# A minibinder on the basic face of a DUF3489 domain

The surface this binder covers is part helix and part strand, and it is rich in arginine and lysine. It belongs to a DUF3489 domain-containing protein from Erythrobacteraceae, and a 63-residue minibinder lays two helices against it. Every structure and every change in binding described here is computed, and none has been checked by measurement.

Target sequence: MTKTKEKKLNSSKANAKRKTKASIVEGLLAREDGASLDAIGKSTGWQTHSSRAFLTGLRKKGCELVRYKDGQGASIYKLTSRNVDEGTS

Starting binder: SMSEAEIEREFRELIDELENAPKGERDGIIYELAYLMEQNPGSPAIARNVARFLEVLKRVLDQ

Predicted starting complex, target first:
């Protein structure tokens, strides 16, 4: 019996409903206030360098991100255009 | 797409971050800098700041 297979198949569909760390970060970046590297790290458990690599990866996939300083001097990244057609970069 | 002003601001800010970064953060900052250069190969903003970038990069790699 492949109970794990059936659960994996249904879990794959259910996993599409679960937030991945990447999806959580994309949601933060889409907010009006954007997200700092600290906020990304707190949401994901990623070290700062992993957060930067993820952001660069988004830009390489064709997503438009802006980066600016907030009133506290922290660097904020904000998603301004999402390219969801994967295979263009 | 980024304006020349946005490119210059990001590039300069990332160079400053690289200069002050702990060793474990350097690779991520270098990747962001490399992205800006790759995507903006004829940018006057990059050209104006590349000497500073190379100076900072050399200094941090010598540590």
């Amino acid at each position: 019996m492949t109970k794990t297979k059936e659960k994996k198949l249904n879990s794959s569909k259910a996993n599409a409903k679960r937030k991945t760390k990447a999806s959580i970060v994309e949601g933060l970046l889409a907010r009006e206030d954007g997200a700092s590297l600290d906020a990304i790290g707190k949401s994901t458990g990623w070290q700062t360098h992993s957060s930067r690599a993820f952001l660069t990866g988004l830009r390489k996939k064709g997503c438009e991100l802006v980066r600016y300083k907030d009133g506290q001097g922290a660097s904020i990244y904000k998603l301004t255009s999402r390219n969801v057609d994967e295979g263009t970069s | 797409s980024m304006s020349e002003a946005e490119i210059e601001r990001e590039f300069r800010e990332l160079i400053d971050e690289l200069e002050n970064a702990p060793k474990g953060e350097r690779d991520g900052i270098i990747y962001e800098l490399a992205y800006l250069m790759e995507q903006n190969p004829g940018s006057p903003a990059i050209a104006r700041n590349v000497a500073r970038f190379l100076e900072v990069l050399k200094r941090v790699l010598d540590q």

The target's helical side presents Thr48, His49, Arg52, Thr56, Arg59 and Lys60, while its strands present Arg67, Lys69, Ser75 and Tyr77. Each step makes replacements in the working design, the best binder so far, and is judged against it.

## Along the binder's second helix

If the I29R+Y35L variant were made, would it lose grip on the target?

Prediction: yes, its grip would loosen. Binder Ile29 rests against target Arg52, and binder Tyr35 against target Thr56, Arg59 and Lys60. The variant has no reliable placement. Arginine may be repelled by this positive surface, and leucine offers less area than tyrosine, but their effects cannot be separated.

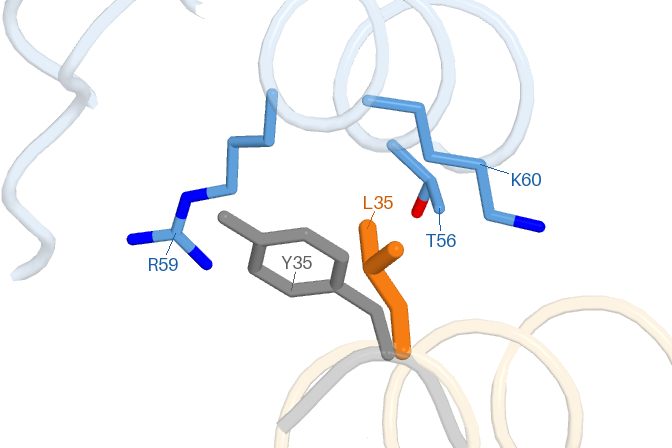
Y35L is overlaid on the earlier pose near target Thr56, Arg59 and Lys60, with the old side chain gray, the new one orange and target residues blue. Here and below, any dashes link polar atoms that lie close in one sampled model; the text counts only contacts that most of the models share.

Weaker or stronger: the binder with E25H?

Prediction: weaker. Binder Glu25 lies against target Thr48, and with histidine the binding arrangement becomes uncertain. Giving up a negative charge near so basic a surface is a plausible cause.

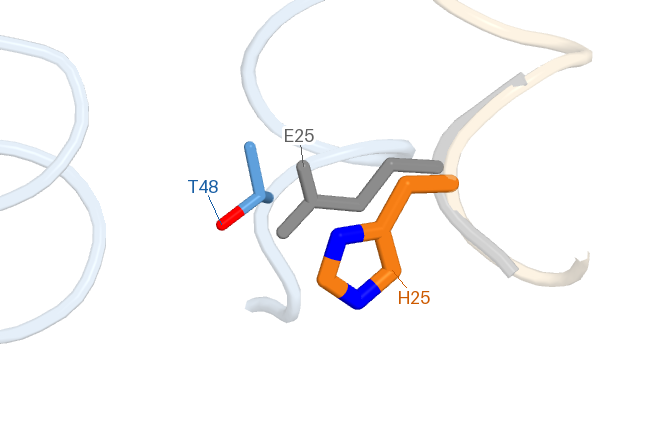
E25H is overlaid on the earlier pose beside target Thr48.

Is binding to the target preserved in the G28A variant?

Prediction: preserved and greatly improved. Binder Gly28 only grazes target Arg52, whereas alanine's methyl group nestles against both His49 and Arg52. Binder Glu25 gains contact with target His49, including a hydrogen bond to its backbone, and binder Glu32 gains a salt bridge to target Arg67. Alanine probably fills a small gap while steadying the helix. G28A enters the working design.

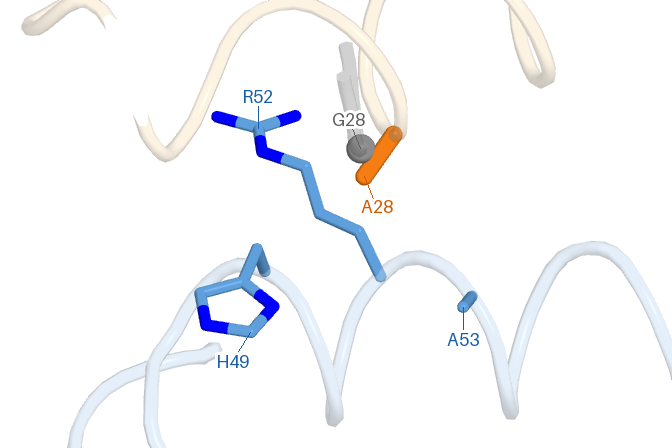
G28A is shown with target His49, Arg52 and Ala53.

Suppose the working design acquires Y35D: which way would binding move?

Prediction: sharply downward, most likely. The tyrosine's contacts with target Thr56, Arg59 and Lys60 give way to an unresolved placement. Aspartate's charge suits these neighbors, which suggests that the ring's reach and breadth matter more here.

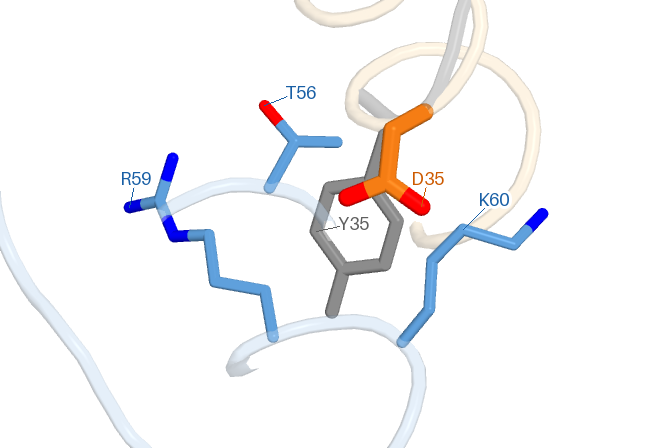
Y35D is overlaid on the earlier pose near target Thr56, Arg59 and Lys60.

Would E32R cost the binder some of its grip?

Prediction: yes, its hold would slacken. Binder Glu32 bridges target Arg52 and Arg67 and hydrogen-bonds to Tyr77. Arginine keeps no consistent contact, and the binder sits differently, probably because like charges now face each other.

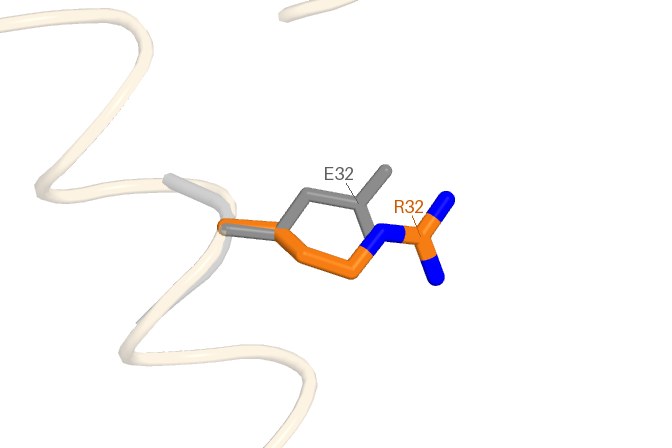
E32R is shown with the old binder overlaid on the new pose and no target residue near enough to draw.

## The first helix and the target's strands

Weaker or stronger: the binder with L14M?

Prediction: much weaker. Binder Leu14 leans on target Arg67. Methionine keeps that contact and also reaches Arg52, while binder Glu17 loses a salt bridge to target Lys69. The longer, more flexible chain may disturb the charged pairs around it, though the contacts hardly explain so large a drop.

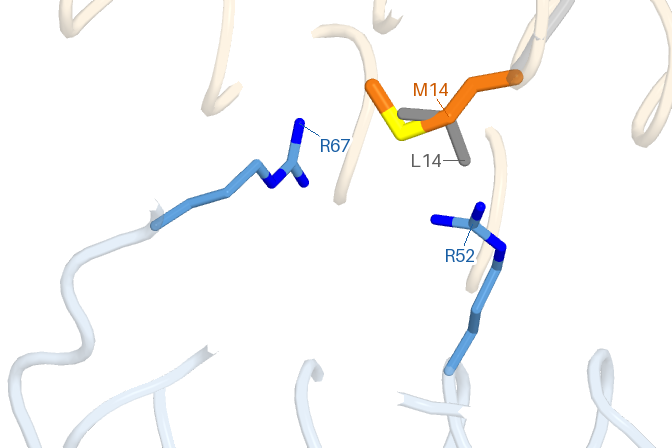
L14M is shown near target Arg52 and Arg67, with the old binder overlaid on the new pose.

Does binding survive intact in the E17Q variant?

Prediction: no, it is greatly reduced. Binder Glu17 forms salt bridges with target Arg52, Arg67 and Lys69 and a hydrogen bond with Ser75. With glutamine, no dependable pose emerges. Glutamine has nearly the same shape and can still hydrogen-bond, so the charge itself appears to be what counts.

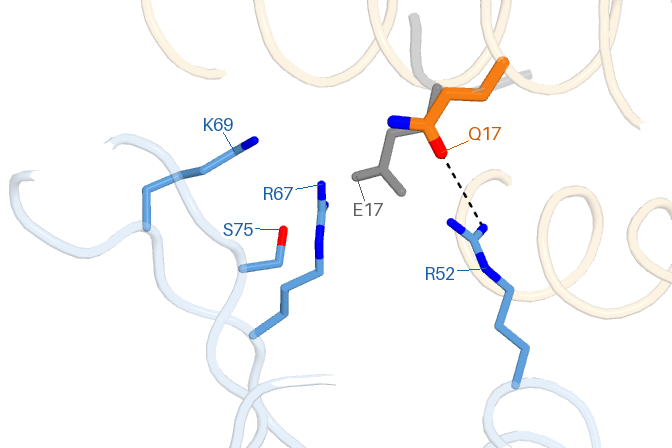
E17Q is shown with target Arg52, Arg67, Lys69 and Ser75.

If the working design acquires E13W, where does binding go?

Prediction: far downward. Binder Glu13 pairs with target Arg67 and lies against Lys69. Tryptophan leaves the binder's position in doubt, perhaps because it removes the charge and brings a bulky ring into a polar cluster.

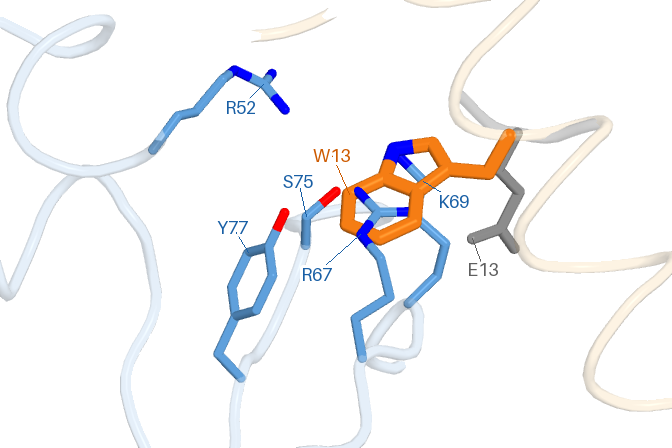
E13W is overlaid on the earlier pose near target Arg52, Arg67, Lys69, Ser75 and Tyr77.

If the E13D+G24I variant were made, would it lose grip?

Prediction: no, its grip would tighten. Binder Asp13 keeps the salt bridge to target Arg67, adds one to Lys69 and hydrogen-bonds to Ser75. On the second helix, Ile24 rests on target His49, which glycine only brushed.

The binder shifts: its Glu10 leaves target Arg59 and the Arg67 backbone for salt bridges with Arg67 and Lys69 and contact with Tyr68, while its Glu17 loses the Lys69 bridge. Either replacement could be responsible for the gain, and both are carried forward.

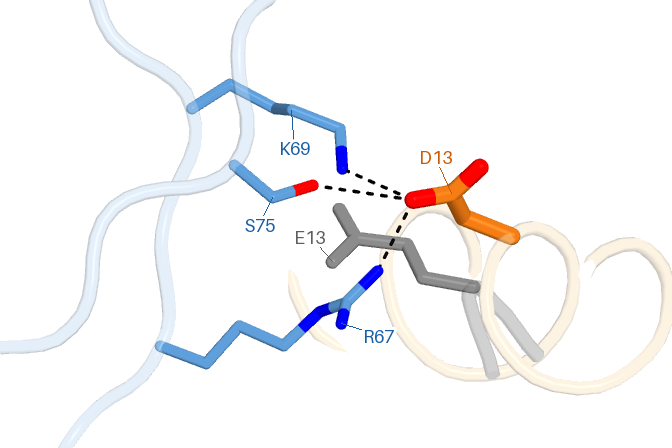
E13D is shown with target Arg67, Lys69 and Ser75.

## The middle of the second helix

Weaker or stronger: the binder with I29F?

Prediction: much weaker. Binder Ile29 sits against target Arg52, and with phenylalanine the complex has no well-defined arrangement. The ring may be too large for the space. Arginine, tried here alongside Y35L, is also longer than isoleucine, which fits that reading without proving it.

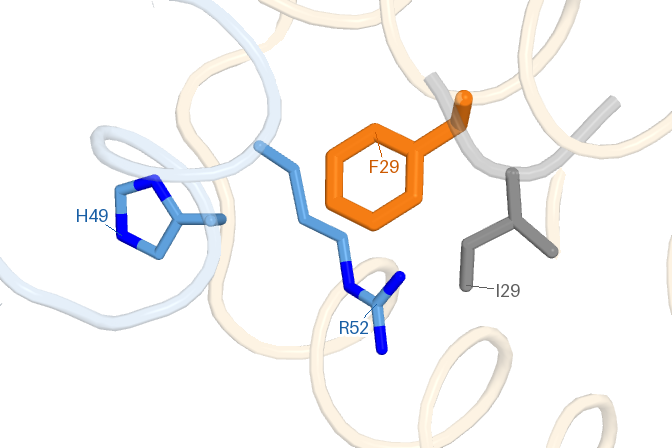
I29F is shown with target His49 and Arg52.

Is binding preserved in the Y31V variant?

Prediction: no, it is reduced. In the working design, binder Tyr31 covers target Thr56, Arg59 and Lys60, whereas valine only skims Thr56 and Lys60. Binder Glu10 returns to target Arg59 and the Arg67 backbone, giving up its newer contacts, and binder Glu17 regains its bridge to target Lys69. Valine is also a poor helix former, which may contribute.

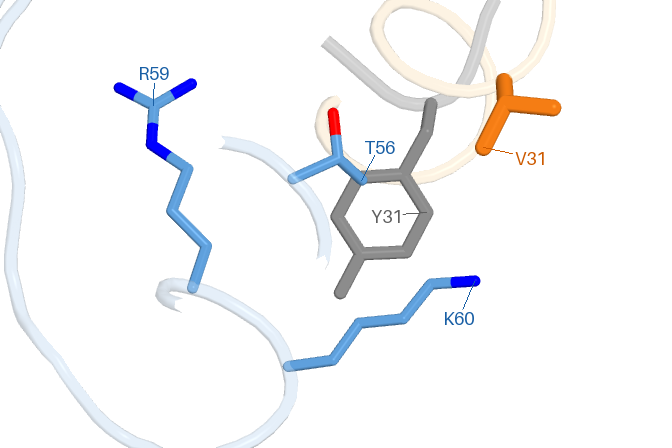
Y31V is shown with target Thr56, Arg59 and Lys60.

Suppose the working design acquires Y31A: which way would binding move?

Prediction: upward, most likely. Alanine replaces the ring's broad contact with a faint touch on target Thr56. The binder shifts, its Glu10 makes the same switch as with valine, and its Glu17 settles against target Lys69.

Both variants lose the ring and move Glu10, so neither change alone explains their opposite outcomes. Alanine may suit the helix better, or let it seat more comfortably than branched valine does. Y31A joins the working design.

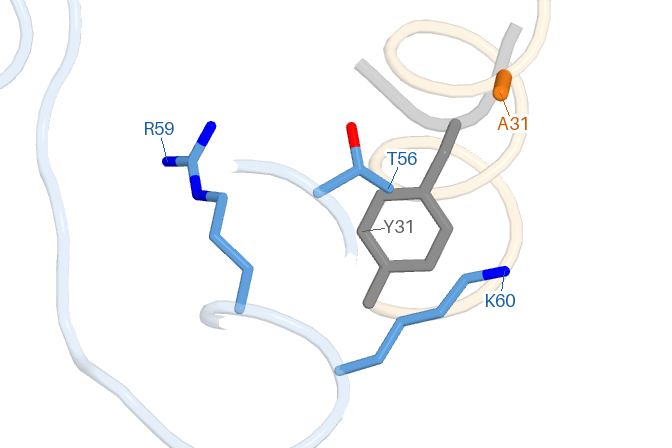
Y31A is shown with target Thr56, Arg59 and Lys60.

## Where the helices meet Arg52, Arg59 and Arg67

Would the L14P variant lose grip on the target?

Prediction: yes, its grip would loosen greatly. Proline still touches target Arg67, as leucine does, but binder Glu17 loses its packing against target Lys69. Proline lacks the backbone hydrogen a helix needs and probably distorts this one. Taken with the methionine result, this suggests that leucine's particular fit matters.

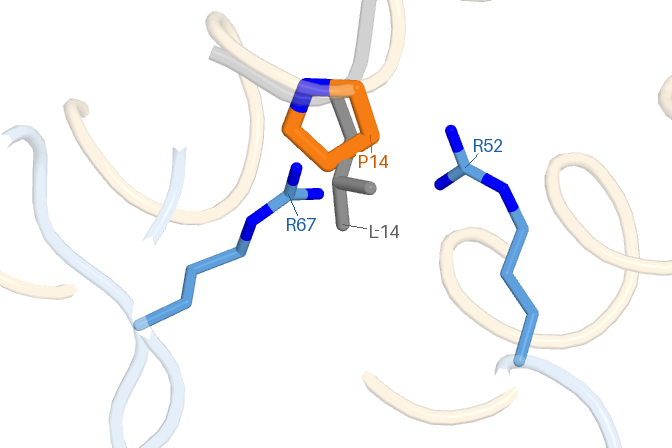
L14P is shown with target Arg52 and Arg67.

Weaker or stronger: the binder with E10A?

Prediction: much weaker. Binder Glu10 forms a salt bridge with target Arg59 and a hydrogen bond with the backbone of Arg67. Alanine still touches Arg67 but can make neither bond, so a link to both the target's helix and its strand is lost.

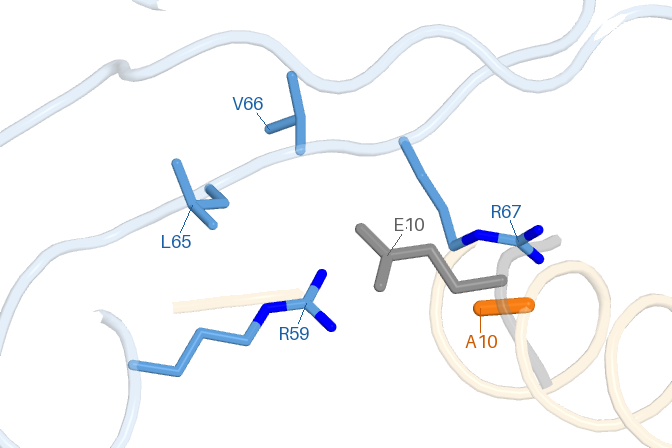
E10A is shown with target Arg59, Leu65, Val66 and Arg67.

Is binding preserved in the A28P variant?

Prediction: no, it falls steeply. Proline meets target His49 and Arg52 just as alanine does, yet binder Glu32 loses its bridge to target Arg67, and binder Glu17 its packing on target Lys69. Alanine favors a helix more than either glycine or proline, so backbone shape likely matters here.

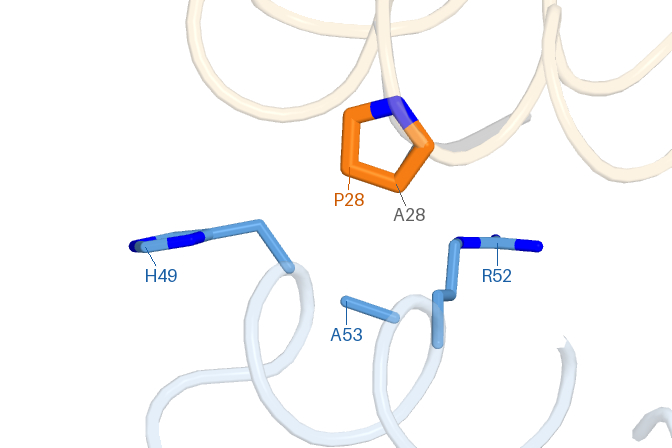
A28P is shown with target His49, Arg52 and Ala53.

If the working design acquires E10I, where does binding go?

Prediction: far downward. Isoleucine keeps contact with target Arg67 but forfeits the backbone hydrogen bond and the Arg59 bridge. Binder Glu17 also stops packing on target Lys69. New salt bridges, from binder Asp13 to target Arg67 and Lys69 and from binder Glu32 to target Arg59, do not compensate. As with alanine, the missing carboxylate is the likely cause.

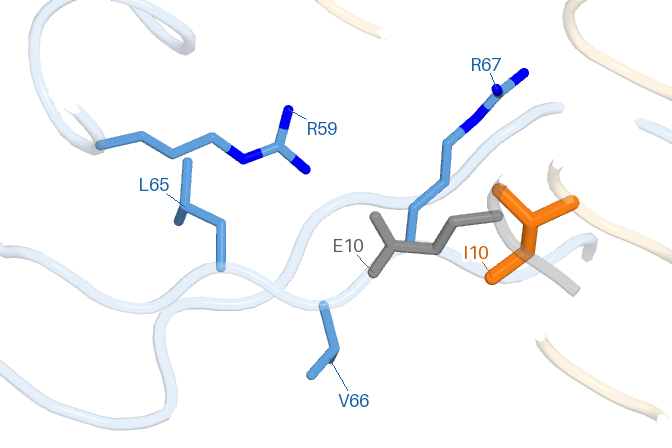
E10I is shown with target Arg59, Leu65, Val66 and Arg67.

## What this surface asks of a binder

The best design overall carries E13D+G24I+G28A+Y31A. It is predicted to bind far better than the starting binder, with a confidently modelled interface.

Final binder: SMSEAEIEREFRDLIDELENAPKIERDAIIAELAYLMEQNPGSPAIARNVARFLEVLKRVLDQ

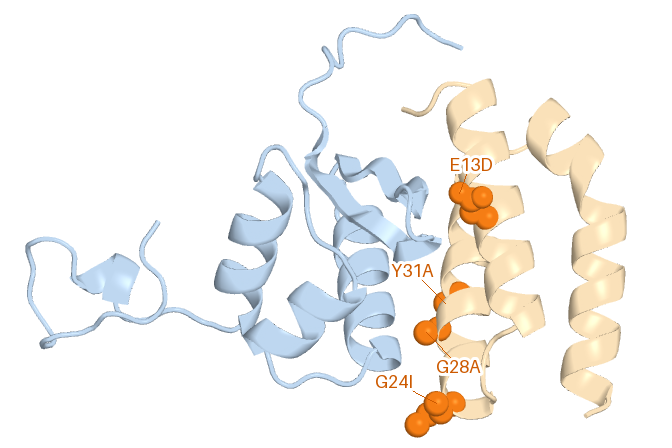
The whole final complex shows the target in pale blue, the binder in pale orange and side chains that differ from the start as orange spheres.

The predictions favor well-placed acidic side chains: binder Glu10 for target Arg59 and the Arg67 backbone, Glu17 for target Arg52, Arg67, Lys69 and Ser75, and Glu32 for target Arg52, Arg67 and Tyr77. Binder Glu25 supports them at target Thr48, His49 and Arg52. Binder Asp13, finally just resting on target Lys69, and Ile24, on target His49, are favored only as a pair.

Around these charges, the predictions favor a close fit: binder Leu14 against target Arg67, Ile29 against Arg52, small helix-friendly alanines at positions 28 and 31, and the Tyr35 ring over target Arg59 and Lys60. They argue against neutralizing or reversing the interface acids, large rings at 13 or 29, methionine at 14, valine at 31, aspartate at 35, and proline in either contacting helix.